# Substitutions in a nanobody designed against toxin HicA

The target was toxin HicA: MDKKEIINKLTNNNKNIKYSYFCNIIESFGFVCKRQRGSHRIYSRIGISELINIQNVNGEVKPYQVKQFLYLVNKYNLEE

The starting nanobody, numbered sequentially rather than by an antibody scheme, was: QVQLVETGGGLVQTGGSLRLSCKASGRTKGIFTVGWFRQAPGKERDFVAKIWWVASDTTYADSVKGRFTISRDNASNMVYLLMNNLKPEDTAVYYCAARVSFSDDTISPSSYDYWGQGTQVTVSS

Computed backbone of the complex, before any changes:
């Protein structure tokens, strides 16, 4: 599934997204996990000032965190 | 640097409908959310509705749920507020506002970075 297809899916559904799946997606977009503490991972990417905090909530991510990722993809044209 | 221009205000009878439009221009790829706020004479600016720029999620004030619908067309950089079943208490200046940074989810006017000049909506009894 290419980056544009992934982004389209997440744009249409940000609920019930598996934590491990979402982390793999973020990493495939060039983010690196800088820190993991308990149920949280902090991701960064060279050239992007914002950090993404991903919380594992019973194996899923919060919809708000998916929306934060989509915001960065759009702001920085990461799907290209 | 985002510019917002509201249109579509006017005078309407109780029970009527209006659609407000907000045209965004400038660095619109940096927009996180767009919101509609309203200010009645002598009152503070109140939240009405918001939409995420790159997701389908919406949030509404309780007073407008079921009557108002916010939507967007990213191809034209437009955000709309469809107002149905209007009541005299909906009378206000309506403002479009954009937030260009992400943090905790919020409906506070102070969290919005760019504002339009407003459009008057008057609902007669």
């Amino acid at each position: 599934m290419d980056k544009k297809e992934i982004i389209n899916k997440l744009t249409n559904n940000n609920k019930n997204i598996k934590y491990s799946y979402f982390c793999n997606i973020i990493e495939s977009f060039g983010f690196v996990c800088k820190r993991q503490r308990g149920s949280h991972r902090i991701y960064s990417r060279i050239g992007i000032s914002e950090l993404i905090n991903i919380q594992n909530v019973n194996g899923e991510v919060k919809p708000y965190q998916v929306k934060q990722f989509l915001y960065l993809v759009n702001k920085y044209n990461l799907e290209e | 640097q985002v510019q917002l221009v509201e249109t579509g205000g006017g005078l309407v009878q109780t029970g009527g409908s209006l659609r407000l439009s907000c045209k965004a221009s400038g660095r619109t790829k940096g927009i996180f959310t767009v919101g509609w706020f309203r200010q009645a004479p002598g009152k503070e600016r109140d939240f009405v509705a918001k939409i995420w720029w790159v997701a389908s999620d919406t949030t509404y004030a309780d007073s407008v749920k079921g009557r108002f619908t916010i939507s967007r067309d990213n191809a034209s950089n437009m955000v709309y507020l469809l107002m149905n079943n209007l009541k005299p208490e909906d009378t206000a200046v309506y403002y479009c506002a954009a937030r260009v940074s992400f943090s905790d989810d919020t409906i506070s006017p102070s969290s919005y970075d760019y504002w339009g000049q407003g459009t008057q909506v008057t609902v007669s009894s």

All structures and effects on binding described here were computed predictions, not measurements.

## Step 1: K29Y/S101G

K29Y/S101G was predicted to bind more weakly than the starting design. In CDR1, K29 had hydrogen-bonded to target N77 and, through its backbone, to N74, while S101 in CDR3 had only grazed target Y71. The variant could not be placed reliably, so the cost could not be traced to either substitution.

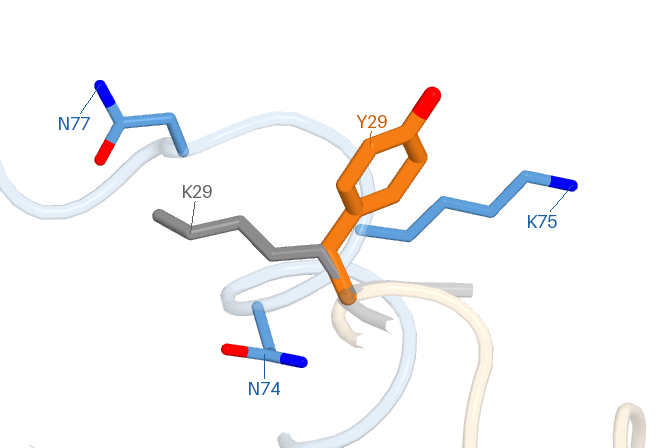
K29Y beside target N74, K75 and N77, with the old side chain gray, the new one orange and target residues blue. Only one of the repeated predictions is pictured each time, with dashes for its possible hydrogen bonds; a bond that most other predictions lack is treated as absent in the text.

## Step 2: K29R/W52E

K29R/W52E came out ahead in the prediction and became the running best. R29 kept the backbone hydrogen bond to target N74, added a bond to that residue's backbone and packed against K75 and N77. In CDR2, W52 had rested against target K67, whereas E52 formed a salt bridge with it.

Elsewhere, binder F102 gained packing against target Y64 and K67. Binder A55 and D57 stopped packing against K67, and D57 lost its hydrogen bond to target N14. Arginine's reach and the new charge pair were both plausible sources of the gain.

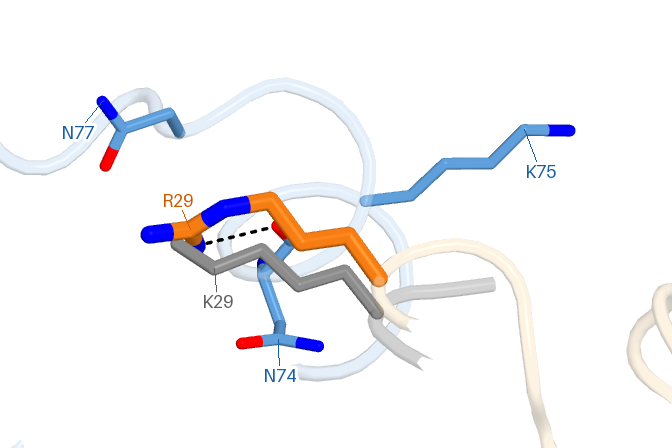
K29R beside target N74, K75 and N77.

## Step 3: G30Y/I31E/V100P/S101D

The predicted effect of G30Y/I31E/V100P/S101D was strongly negative. The backbones of binder G30 and V100 had hydrogen-bonded to target Y71, which I31 and S101 had brushed. No dependable binding mode remained. Proline constrains the backbone and lacks an amide hydrogen, so it may have disturbed this arrangement, but its effect was not isolated.

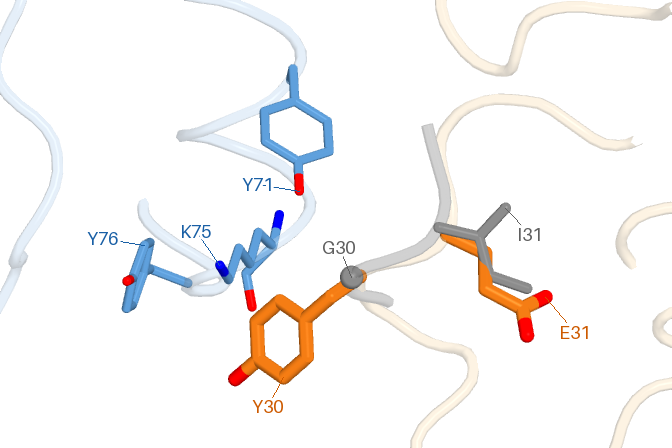
G30Y/I31E, overlaid on the earlier design's pose, near target Y71, K75 and Y76.

## Step 4: V100M/S101H

With V100M/S101H, predicted affinity was far lower. The backbone bond from V100 and the light touch from S101, both to target Y71, gave way to an uncertain pose. The larger side chains may have reshaped this stretch of CDR3.

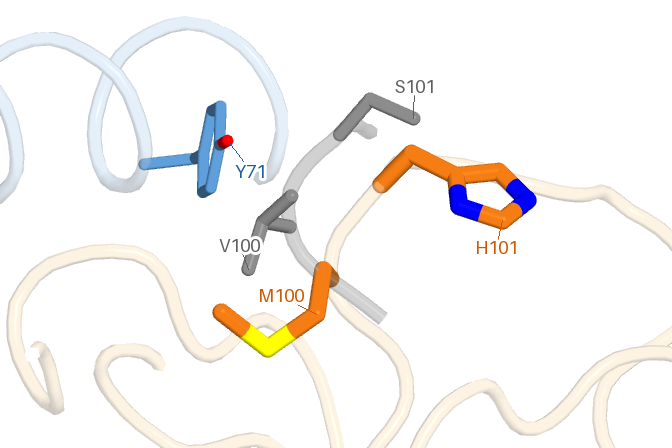
V100M/S101H next to target Y71.

## Step 5: G30Y/E52R/F102W/D104F

G30Y/E52R/F102W/D104F fell far behind the running best in the prediction. G30 had bonded to target Y71, E52 had paired with K67, F102 had lain against Y64, K67, Q68 and Y71, and D104 had skimmed Y64. Arginine facing target K67 would be expected to cause repulsion, but with no trustworthy pose, that remained just one possible cause.

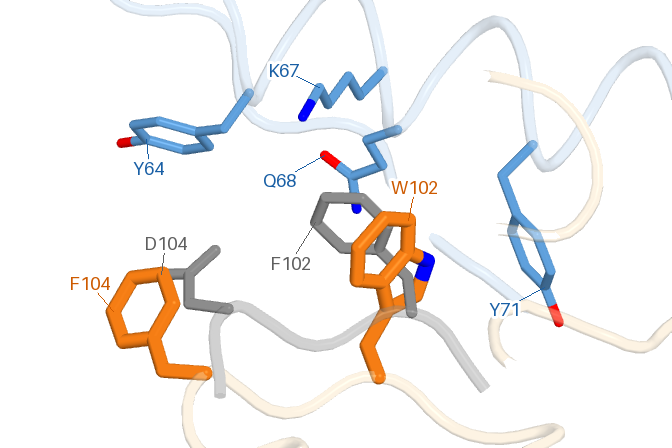
F102W/D104F, superimposed on the earlier design's pose, with target Y64, K67, Q68 and Y71.

## Step 6: R29D/F102L

R29D/F102L was predicted to bind much more weakly. Aspartate lacks the reach that had let R29 engage target N74, K75 and N77, and leucine lacks the flat ring that F102 had set against target Y64 and Y71. Either loss could have mattered, and the variant's placement was unresolved.

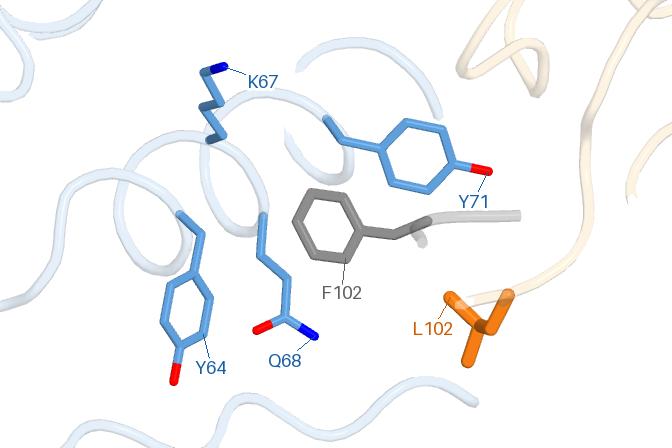
F102L, laid over the earlier design's pose, with target Y64, K67, Q68 and Y71.

## Step 7: G30W/D57Q

Predicted affinity dropped sharply with G30W/D57Q. A bulky ring replaced the glycine whose backbone had bonded to target Y71, and a neutral amide replaced the charge that had paired with target K67. Crowding or the loss of that salt bridge might explain the result, though no reliable pose emerged to check either idea.

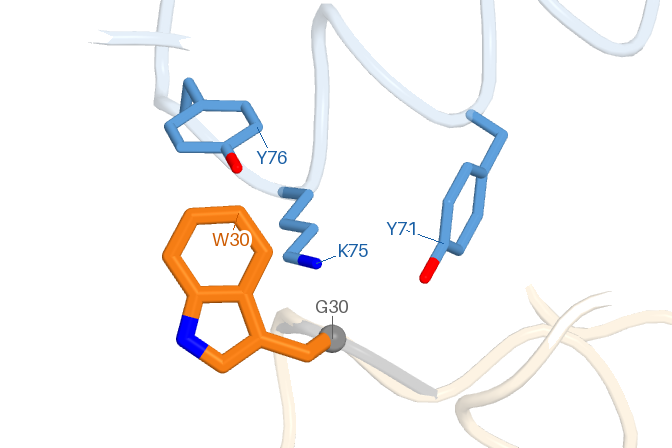
G30W, overlaid on the earlier design's pose, near target Y71, K75 and Y76.

## Step 8: D57S/F102I

D57S/F102I had a negative predicted effect. Serine could not reproduce the salt bridge from D57 to target K67, and branched isoleucine probably fitted the target surface at Y64, K67, Q68 and Y71 less well than phenylalanine. The new contacts could not be assigned with confidence.

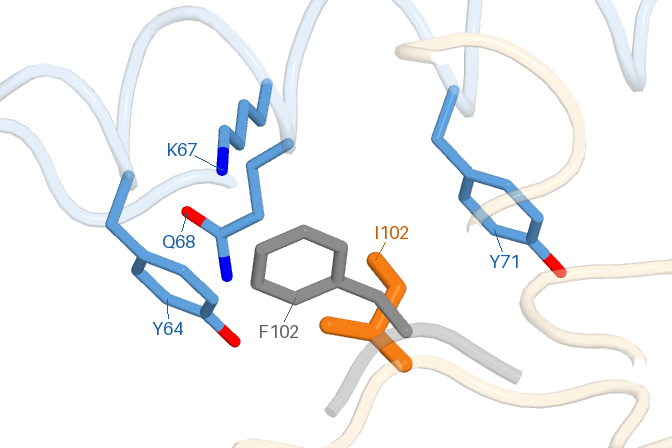
F102I among target Y64, K67, Q68 and Y71.

## Step 9: A55T/D104E

A55T/D104E was predicted to bind more tightly, and both substitutions were carried forward. A55 had lacked a steady contact, whereas T55 lightly touched target T11, K67 and L70. D104 had only just reached target Y64, but E104 packed against it, presumably helped by its extra methylene group. Either enlargement could have improved the fit.

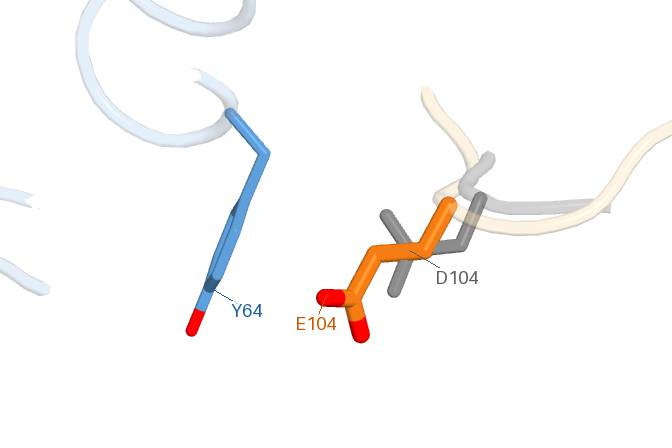
D104E against target Y64.

## Step 10: V100T/S103G

Predicted affinity was higher with V100T/S103G, which became the running best. T100, similar in shape to valine, retained the backbone hydrogen bond to target Y71. G103 grazed target Y64, where S103 had made no lasting contact, and binder R29 gained a further hydrogen bond to target N74. Glycine's flexibility may have let CDR3 settle more favorably, although threonine could also have contributed.

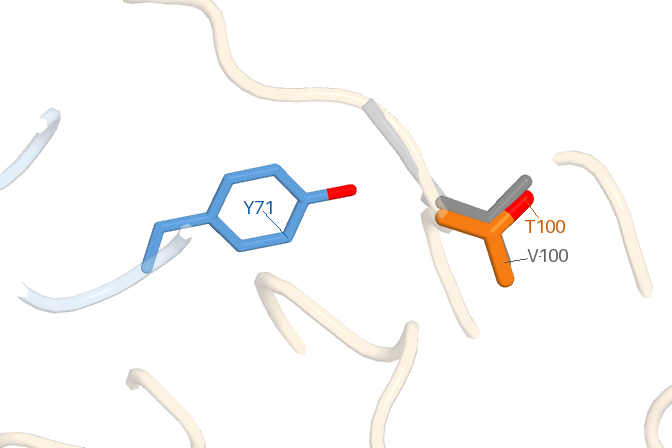
V100T next to target Y71.

## Step 11: R29L/V54L/F102L

R29L/V54L/F102L came out far behind in the prediction. Leucine could offer neither R29's side-chain hydrogen bonds to target N74 nor F102's aromatic face toward target Y64 and Y71. It also added bulk where V54 had fitted against N74. The modelled complex was too uncertain to separate these possible costs.

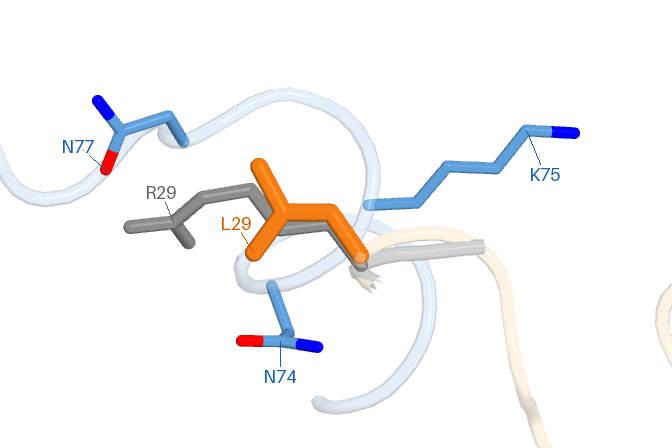
R29L, superimposed on the earlier design's pose, with target N74, K75 and N77.

## Step 12: D57E/S108R

D57E/S108R left predicted affinity about the same and was not carried forward. E57 preserved the salt bridge to target K67 and added a hydrogen bond to target N14, while binder position 108 made no steady contact before or after. An added hydrogen bond thus did not guarantee a net gain.

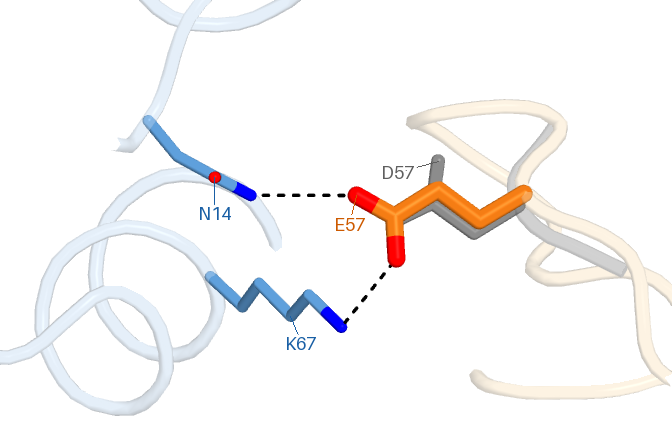
D57E with target N14 and K67.

## Step 13: R29S/F102Y

For R29S/F102Y, the predicted effect was strongly negative. Serine was probably too short to replace R29 along target N74, K75 and N77. Tyrosine kept the ring that had met target Y64, K67, Q68 and Y71, but added a hydroxyl needing room and a polar partner. Without a dependable pose, neither explanation could be confirmed.

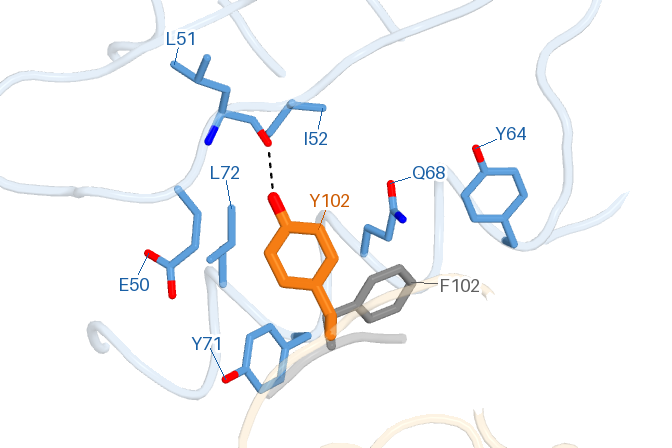
F102Y with target E50, L51, I52, Y64, Q68, Y71 and L72.

## Step 14: G30N/I31F/T100H/F102Y

G30N/I31F/T100H/F102Y was predicted to bind far more weakly. Every replaced residue had contacted target Y71: G30 and T100 through backbone hydrogen bonds, F102 by packing and I31 marginally. Enlarging them together may have crowded that tyrosine, although the variant's own contacts were unresolved.

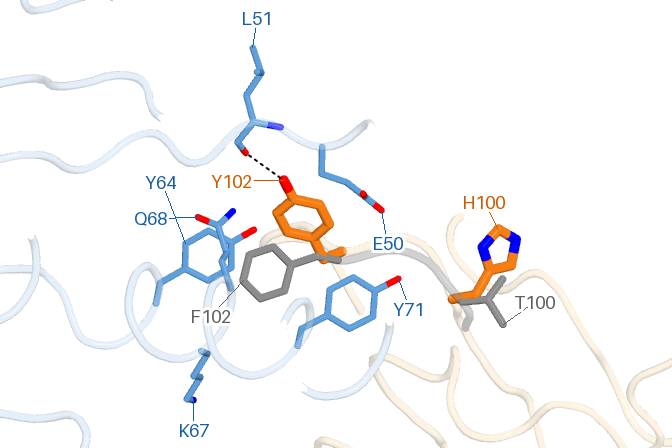
F102Y/T100H with target E50, L51, Y64, K67, Q68 and Y71.

## Step 15: G30S/T33L/S108R

The predicted effect of G30S/T33L/S108R was positive, and all three substitutions were kept. S30 maintained the backbone bond to target Y71 and added packing against target K75, so glycine was not essential here. Binder positions 33 and 108 had no persistent target contact before or after, leaving any contribution from them unexplained.

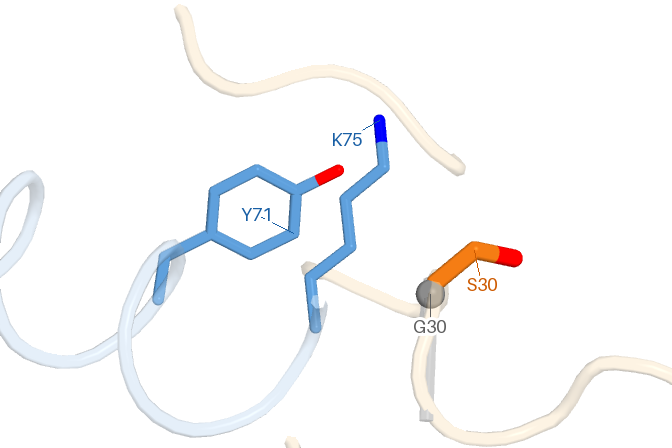
G30S beside target Y71 and K75.

## Step 16: S56R/D57E/R99K/S111D

S56R/D57E/R99K/S111D moved ahead in the prediction and became the running best. E57 again kept the salt bridge to target K67 and gained a hydrogen bond to N14. The other substituted positions made no steady target contact in either form. Because D57E had brought the same contacts without a net gain in step 12, contacts alone did not explain this improvement.

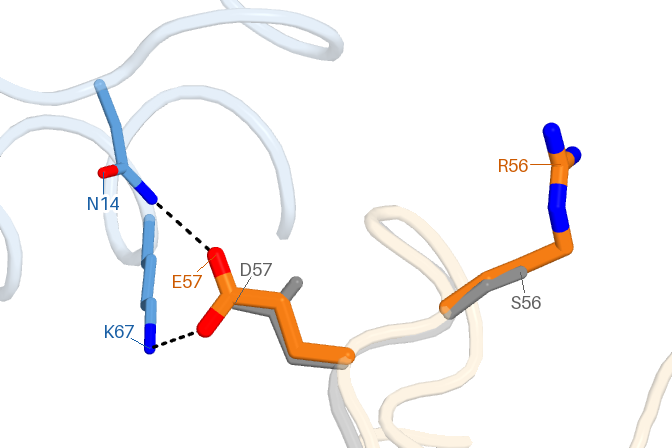
D57E/S56R with target N14 and K67.

## Step 17: S30Y/F102W

Predicted affinity was lower with S30Y/F102W. Y30 retained the backbone bond to target Y71 and packed against K75, which S30 by then no longer did. W102 kept the packing against target Y64, K67, Q68 and Y71 and added a hydrogen bond to Y64. Both large rings were therefore accommodated, and the contacts did not account for the decline.

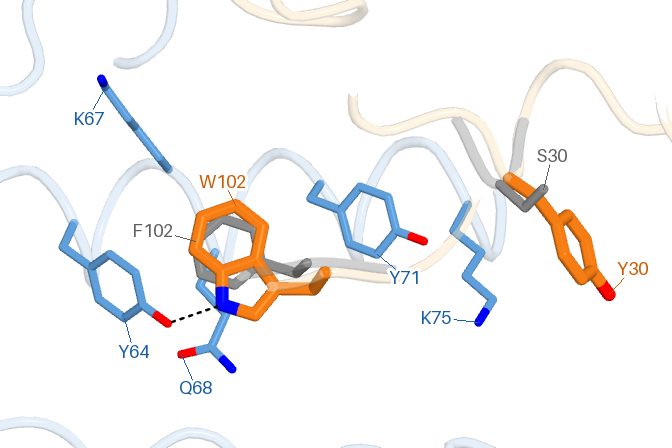
F102W/S30Y with target Y64, K67, Q68, Y71 and K75.

## Step 18: V54A/T55S/G103R

V54A/T55S/G103R had a large negative predicted effect. A54 packed against target L70, whereas V54 had met N74. S55 still brushed target T11 and L70 but no longer K67, and R103 lost glycine's light contact with target Y64. Binder S30 also lost its backbone bond to target Y71, suggesting that changes in CDR2 or CDR3 had shifted how CDR1 sat.

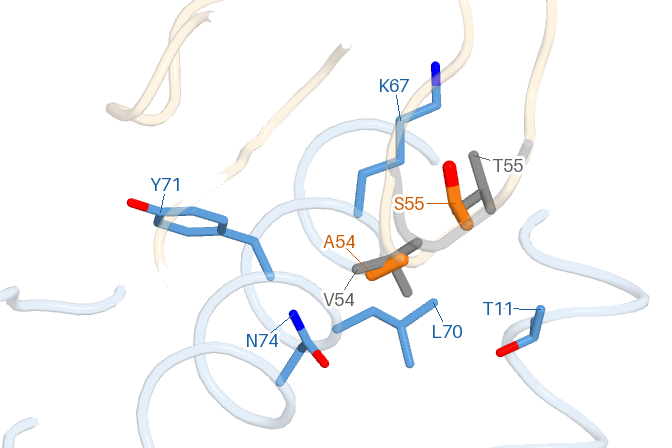
V54A/T55S with target T11, K67, L70, Y71 and N74.

## What the predictions favored

The best design overall came from step 16. It carried K29R/G30S/T33L/W52E/A55T/S56R/D57E/R99K/V100T/S103G/D104E/S108R/S111D, had a confidently modelled interface and was predicted to bind far more tightly than the starting nanobody.

Its sequence was: QVQLVETGGGLVQTGGSLRLSCKASGRTRSIFLVGWFRQAPGKERDFVAKIEWVTRETTYADSVKGRFTISRDNASNMVYLLMNNLKPEDTAVYYCAAKTSFGEDTIRPSDYDYWGQGTQVTVSS

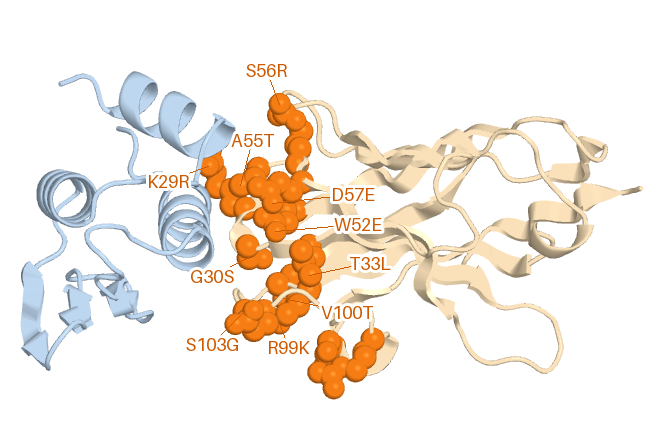
The final complex, with the target pale blue, the binder pale orange and side chains that differ from the start as orange spheres.

The predictions favored a binder that surrounded Y71 on the target's helical surface. Binder S30 and T100 held it through backbone hydrogen bonds, while F32 and F102 packed against it. Compact residues at 30 and 100 fared best. So did phenylalanine at 102, which also covered target Y64, K67 and Q68.

Around this center, the preferred binder had acidic side chains at 52 and 57 to pair with target K67, and arginine at 29 to reach target N74, K75 and N77. Valine at 54 packed against target N74, and glutamate at 104 against target Y64.

The predictions argued against replacing binder R29 or F102, removing the negative charge at 52 or 57, placing large rings at 30, or altering I31, V54 or S101. Every variant with such a change fell behind, but each carried several substitutions, so these cautions rested on recurring patterns rather than isolated effects.